Designing a minibinder for ribosomal protein uL13

The target was large ribosomal subunit protein uL13.

Target sequence: MEVVDAQDTILGRLATEVAKKSLKGEEFIILNAEKIVISGNKDVIFKRYLERRQRGCPIHGPFFPSKPDMIVKRAIRNMLPHKKDYGKAALKRIKVFSRVPEEYKDKKMVKIGKQADKLNCNFVFIYEISEYLGGIK

Starting binder sequence: SLEKLKKLLEKFEDKLNDADLDFEKLIEEKKDDFKEAIKEINGGDIDEDELDKEYDKLKKKFKSGEGGEAYFNIIDKLEELIEEEEEKQ

Backbone model:
């Protein structure tokens, strides 16, 4: 089991690494999900996420999530064959939290994936996307 | 070449930064990038007919919900090729 401090980590790189290792049986606790980043222009990113949220049938179709931890878990899910049993099992091995729950505050945390200080372009925090979608505050 | 492989890996890694990653769209929108990756992974000695067949196999995986797994396997193979080229230098 790996406890990951995901603050300032690029979403796609984190999701790929976690998904790959989870398929091999590794378990993950992802913390500080609201401070994960996505590279790109803010207005373009917000528009894409809003469009994604408006997609589907309001009564019967799934909504795209607006809360930070669920946005991140959806990105990880998208890297998995989540319609197959072994993909569903891999997804169950991954837990995502906003901030740091009390039970993990004393755990040793690692960093994985590419960090935001390595980006050559603008980026947006997951909490900013969540606020835009109405998921927090 | 090493520089070509690094540029190709960078292209594939940069797509992971997209806010709304959709593998079924990506395989079609970036067809040339995927064909280039297949070509490099096969040592550059793949003819166009076989390249098209390998691309179609990959596209079927993307359509079947295995796109994420297939995508990070491409990244892993490109990283392996880069490590091999660096060891020769």
């Amino acid at each position: 089991m790996e406890v990951v401090d995901a603050q300032d980590t690029i979403l796609g790189r984190l999701a790929t690494e976690v998904a790959k290792k989870s398929l091999k049986g590794e378990e993950f606790i992802i913390l500080n999900a609201e401070k994960i980043v996505i590279s790109g222009n803010k207005d373009v990113i917000f528009k894409r996420y809003l469009e994604r949220r408006q997609r589907g049938c309001p009564i019967h179709g799934p909504f795209f999530p607006s809360k930070p931890d669920m946005i991140v878990k959806r990105a990880i899910r998208n890297m998995l064959p989540h319609k197959k049993d072994y993909g569903k099992a891999a997804l169950k091995r991954i837990k995502v939290f906003s901030r740091v729950p009390e039970e993990y505050k004393d755990k040793k945390m690692v960093k994985i994936g590419k960090q935001a200080d390595k980006l050559n372009c603008n980026f947006v925090f997951i909490y900013e996307i969540s606020e835009y979608l109405g998921g927090i505050k | 070449s090493l520089e070509k492989l690094k540029k190709l890996l960078e292209k594939f890694e940069d797509k992971l930064n997209d806010a709304d990653l959709d593998f079924e769209k990506l395989i079609e929108e970036k067809k040339d990038d995927f064909k280039e990756a297949i070509k490099e992974i096969n040592g550059g000695d793949i003819d166009e007919d076989e390249l098209d067949k390998e691309y179609d196999k990959l596209k079927k995986k993307f359509k079947s919900g295995e796109g994420g797994e297939a995508y990070f396997n491409i990244i892993d193979k490109l990283e392996e090729l880069i490590e091999e080229e660096e060891e020769k230098q």

All structures and binding effects described here were predicted by a model, not measured in experiments.

The first candidate carried p.Phe72Ala, in the binder's fifth helix. The starting design could not be placed reliably on the target, so the contacts of Phe72 were unknown. The modelled interaction got stronger, and this became the best design so far. Ala72 rested against target Thr16, suggesting that a small side chain let the helix approach the surface.

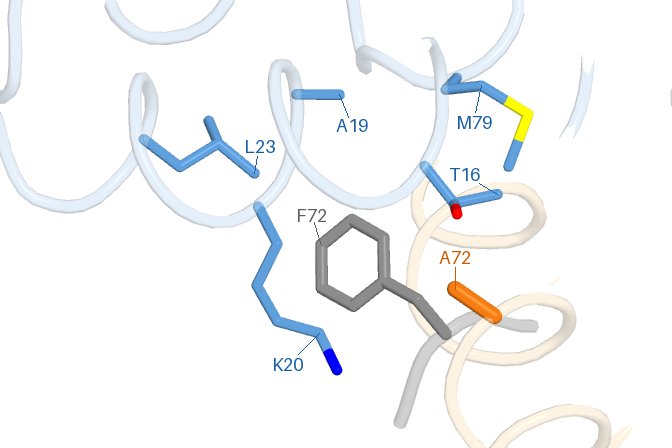
The p.Phe72Ala site near target Thr16, Lys20 and Leu23, with the old side chain gray, the new one orange and target residues blue. Only one of the repeated predictions is pictured each time, with dashes for its possible hydrogen bonds; the text goes by what most predictions agree on, which may be fewer bonds.

Next came p.Leu26Tyr, at a second-helix position with no lasting target contact. It brought a predicted gain and was kept. Tyr26 made no lasting contact either, but binder Asn17 gained a hydrogen bond to the backbone of target Gly12, and binder Asp18 a salt bridge to target Arg48. The benefit was probably indirect.

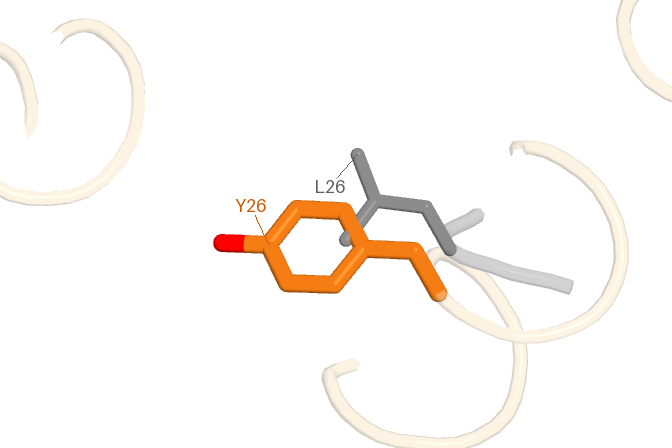
The p.Leu26Tyr site, with no target residue near enough to show.

In the fifth helix, p.Glu66Ser replaced a glutamate that formed a salt bridge with target Lys84. By the model, this candidate was less likely to bind. Serine found no consistent partner, plausibly because it lacked both the reach and the charge to pair with the lysine.

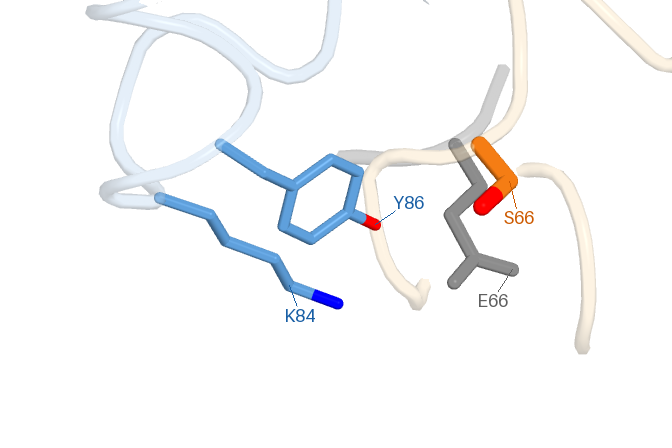
The p.Glu66Ser site beside target Lys84 and Tyr86.

The pair p.Asp18Glu/p.Asp20Ala altered the loop after the binder's first helix. Asp18 had formed salt bridges with target Arg48 and Arg52, while Asp20 lay against target Phe64 and paired with target Arg74. The predicted loss was large, and the binder no longer had a dependable placement. Lengthening one acid and removing the other may have spoiled the fit to these arginines, though the effects could not be separated.

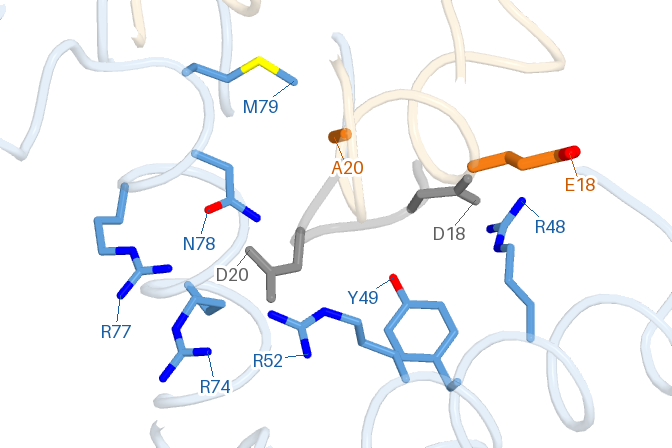
The p.Asp18Glu/p.Asp20Ala sites with target Arg48, Arg52 and Arg74.

With p.Ala72Phe, the alanine touching target Thr16 reverted to phenylalanine. The modelled interaction got much weaker. The ring reached target Thr16, Lys20 and Leu23, but the binder shifted, and its Glu13 and Asp14 lost their salt bridges to target Lys114 and Arg48. Extra local contact apparently came at the expense of the wider fit.

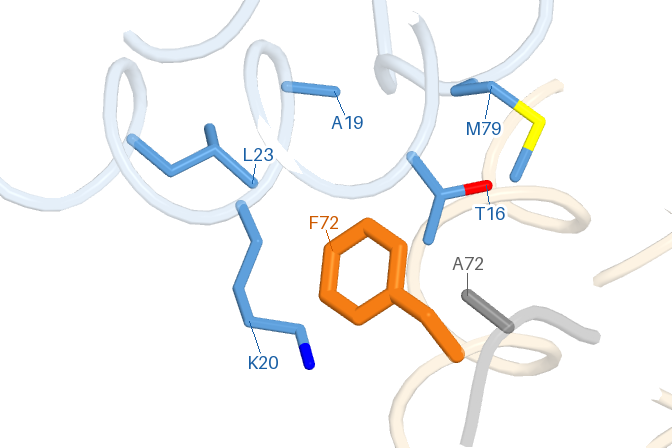
The p.Ala72Phe site facing target Thr16, Lys20 and Leu23.

In the first helix, p.Leu16Ile reshaped a side chain nestled against target Gly12, Thr16 and Met79. A large predicted loss followed. Isoleucine touched the same residues, yet binder Asp18 lost its salt bridge to target Arg48 and its backbone hydrogen bond to target Arg52. Branching closer to the backbone may have disturbed the neighbouring loop.

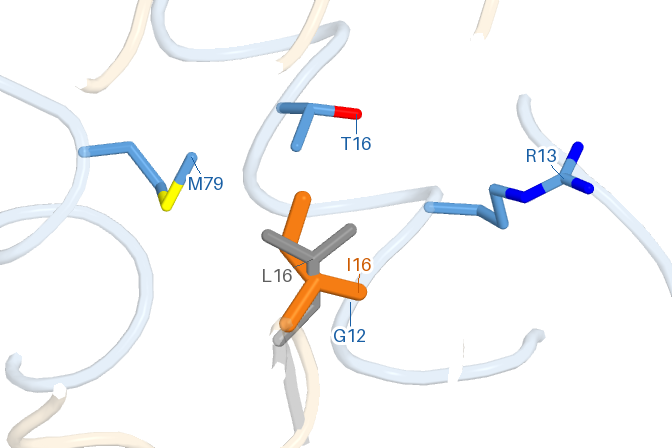
The p.Leu16Ile site with target Gly12, Thr16 and Met79.

The same leucine, on the same patch, was shortened by p.Leu16Val. The model found this candidate far less likely to bind and could not settle on a placement. Valine, like isoleucine, branches at its first side-chain carbon and favors helices less than leucine does, so shape probably mattered beyond hydrophobicity.

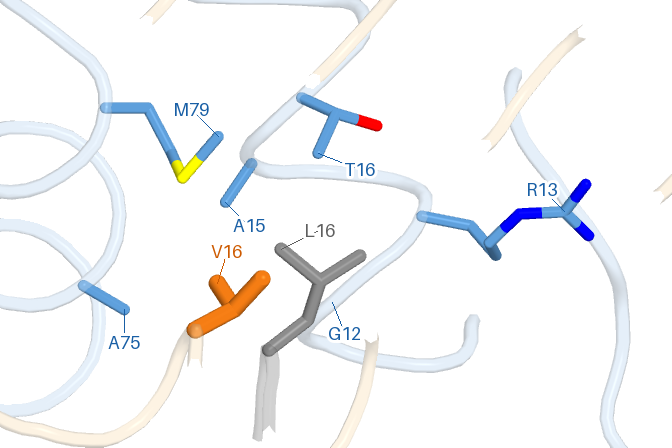
The p.Leu16Val site near target Gly12, Thr16 and Met79.

The substitution p.Tyr71Leu changed a fifth-helix residue that had no regular partner on the target. The modelled interaction strengthened, and Leu71 joined Ala72 and Tyr26 in the best design so far. Leucine also lacked a partner, but binder Ala19 gained a backbone hydrogen bond to target Tyr49, and binder Asp20 settled against target Arg52. Salt bridges were lost elsewhere, so the contacts offered no clear explanation.

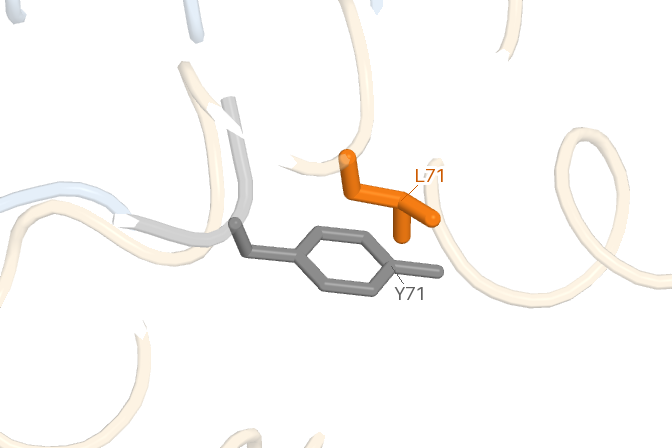
The p.Tyr71Leu site, with no target residue close enough to draw.

Binder Asp18, now lying against target Arg48 and paired with target Arg52, was changed by p.Asp18Gln. The result was a large predicted loss, with no reliable bound arrangement. Glutamine can form hydrogen bonds, but it is longer and uncharged, which likely made it a poor match for the arginines.

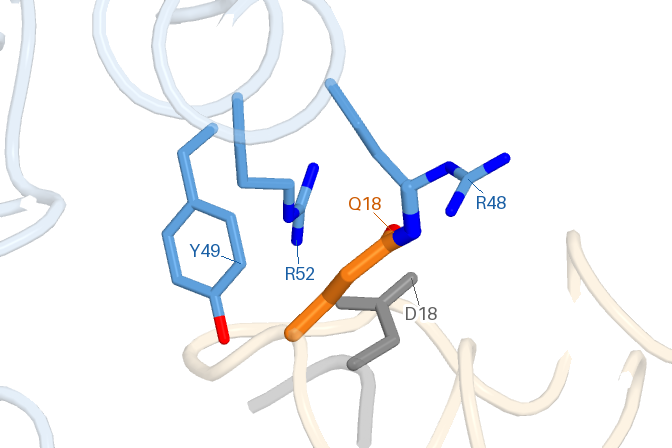
The p.Asp18Gln site with target Arg48, Tyr49 and Arg52.

Another candidate, p.Asp18Trp, put an aromatic ring in place of that arginine-facing aspartate. Binding became far less likely by the model, and the placement was again uncertain. Although tryptophan can stack against arginine, this site seemed to prefer a compact acid.

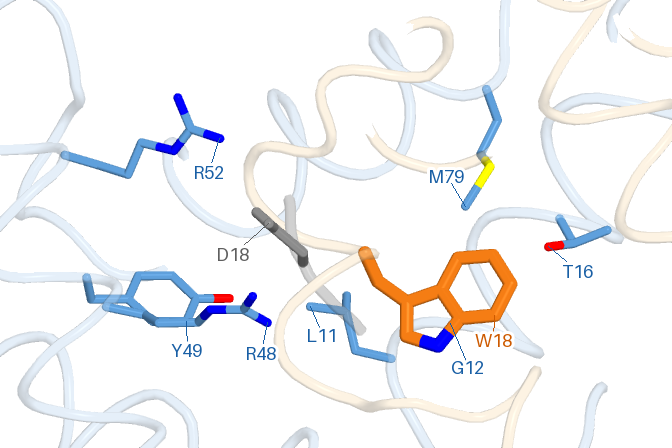
The p.Asp18Trp site near target Arg48, Tyr49 and Arg52.

The substitutions p.Glu69Ile/p.Asp76Glu came together in the fifth helix, where Glu69 had leaned on target Lys20 and Asp76 had formed a salt bridge with target Arg13. The modelled interaction got much stronger, and both were carried forward. Ile69 touched target Ala19 as well as Lys20, whereas Glu76 held no lasting contact. Isoleucine plausibly suited the alanine and the hydrocarbon stem of the lysine, but this candidate alone could not assign the credit.

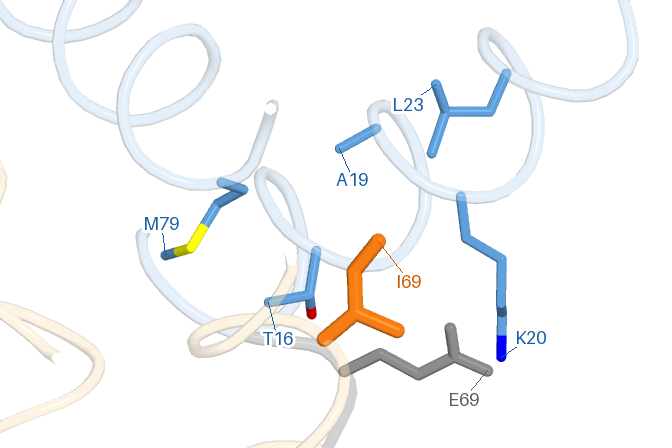
The p.Glu69Ile site facing target Ala19, Lys20 and Leu23.

In the same helix, p.Ile75Trp enlarged a residue that only grazed target Arg13. This produced a large predicted loss. Tryptophan lay against Arg13 and new polar contacts appeared along the helix, but binder Leu16 left target Gly12 and Thr16, and binder Phe23 left target Met79. The bulky ring may have pried those residues away.

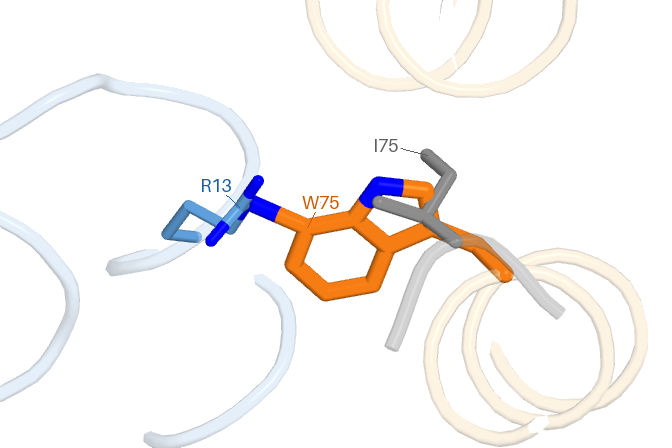
The p.Ile75Trp site beside target Arg13.

The candidate p.Asp20Phe/p.Phe23Ser changed a loop aspartate touching target Arg52 and Phe64, and a second-helix phenylalanine touching target Asn78 and Met79. By the model, it was much less likely to bind. The binder shifted, with Phe20 reaching a patch that included target Leu11, Ala75 and Met79, while Ser23 had no regular partner. Binder Leu16 lost its hold on target Thr16 and Met79, perhaps displaced by the new ring.

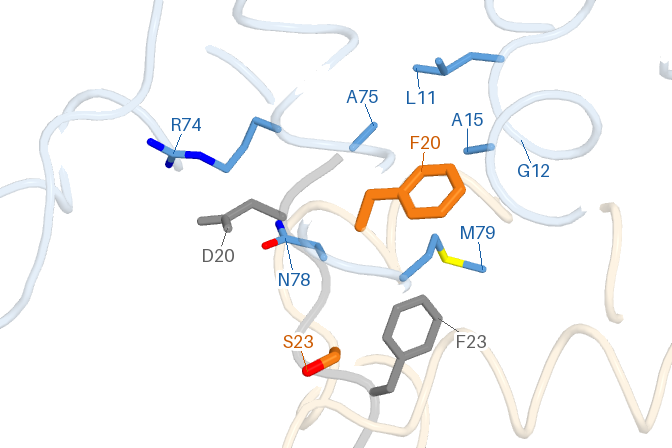
The p.Asp20Phe/p.Phe23Ser sites with target Leu11, Ala75, Asn78 and Met79.

On its own, p.Phe23Ser removed the ring from target Asn78 and Met79 while leaving binder Asp20 in place. The modelled interaction weakened sharply. Serine made no lasting contact, and binder Ala19 lost its packing and backbone hydrogen bond with target Tyr49. Losing Phe23 was therefore costly by itself, possibly because it also steadied the loop.

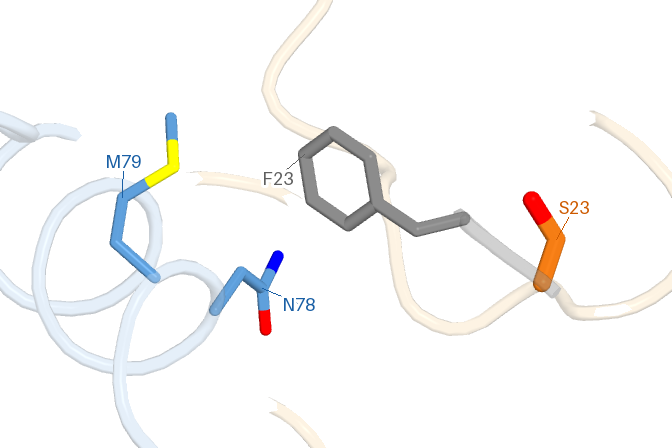
The p.Phe23Ser site beside target Asn78 and Met79.

Just before the fifth helix, p.Gly65Val added a side chain to a loop glycine that brushed target Met79, Leu80 and Pro81. The predicted loss was large. Valine pressed against Pro81, while binder Phe23 lost contact with target Asn78 and binder Ile69 with target Ala19. The turn may have needed the small size or flexibility of glycine.

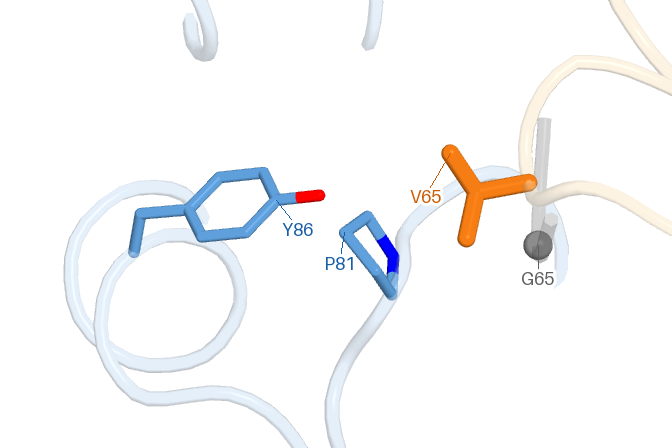
The p.Gly65Val site with target Pro81 and Tyr86.

The reversion p.Ile69Glu replaced the isoleucine lying on target Ala19 and Lys20, with binder Glu76 retained. The modelled interaction got weaker. Glutamate still touched Lys20 and even formed a salt bridge with it, but no longer met target Ala19. This isolated a contribution from Ile69 and suggested that nonpolar packing was worth more here than an ion pair.

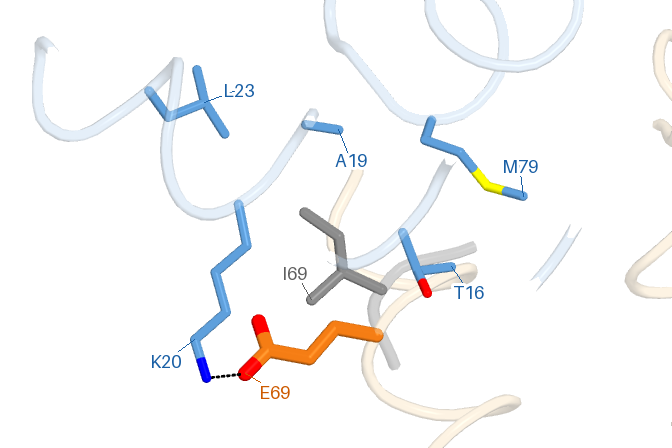
The p.Ile69Glu site near target Ala19 and Lys20.

In p.Phe23Ile/p.Glu79Lys, one substitution replaced the ring on target Asn78 and Met79, and the other reversed a fifth-helix charge paired with target Arg13 and Lys114. The model rated binding far less likely and gave no trustworthy placement. Poorer packing, repulsion between positive charges, or both could have been responsible.

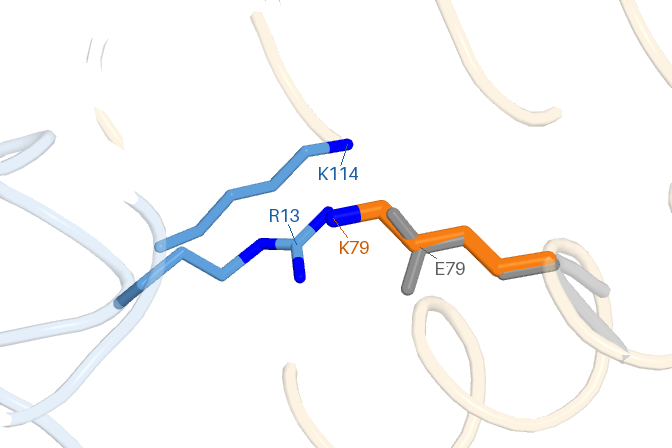
The p.Glu79Lys site near target Arg13 and Lys114, with the variant overlaid on the earlier design's pose.

The best design overall carried p.Leu26Tyr/p.Glu69Ile/p.Tyr71Leu/p.Phe72Ala/p.Asp76Glu. It showed a large predicted gain over the start and had a confidently modelled interface.

Final binder sequence: SLEKLKKLLEKFEDKLNDADLDFEKYIEEKKDDFKEAIKEINGGDIDEDELDKEYDKLKKKFKSGEGGIALANIIEKLEELIEEEEEKQ

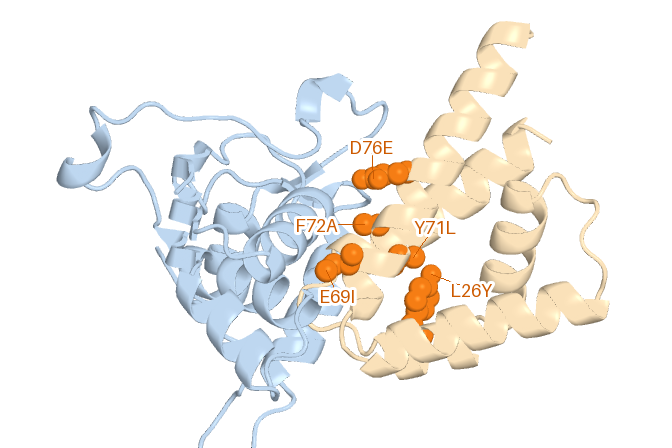
The final complex, with the target pale blue, the binder pale orange and side chains that differ from the start as orange spheres.

The predictions favored a binder anchored by the end of its first helix and the following loop. That meant leucine at position 16 against target Gly12, Thr16 and Met79, aspartate at 18 beside target Arg48 and Arg52, and nearby phenylalanine at 23 on target Asn78 and Met79. Binder Asn17, Ala19 and Leu21 added hydrogen bonds, though none was varied. Acids at binder positions 13, 14 and 79 met the target's positive charges, but were not tested individually.

Around the fifth helix, the predictions favored glycine at 65, glutamate over serine at 66, nonpolar isoleucine at 69 against target Ala19 and Lys20, and small alanine at 72 against target Thr16. Binder Tyr26 and Leu71 appeared to help indirectly. By the model, the things to avoid were branching next to the backbone at 16, a longer or neutral residue at 18, loss of the ring at 23, and added bulk at 65, 72 or 75, where new local contacts came with losses elsewhere in the interface.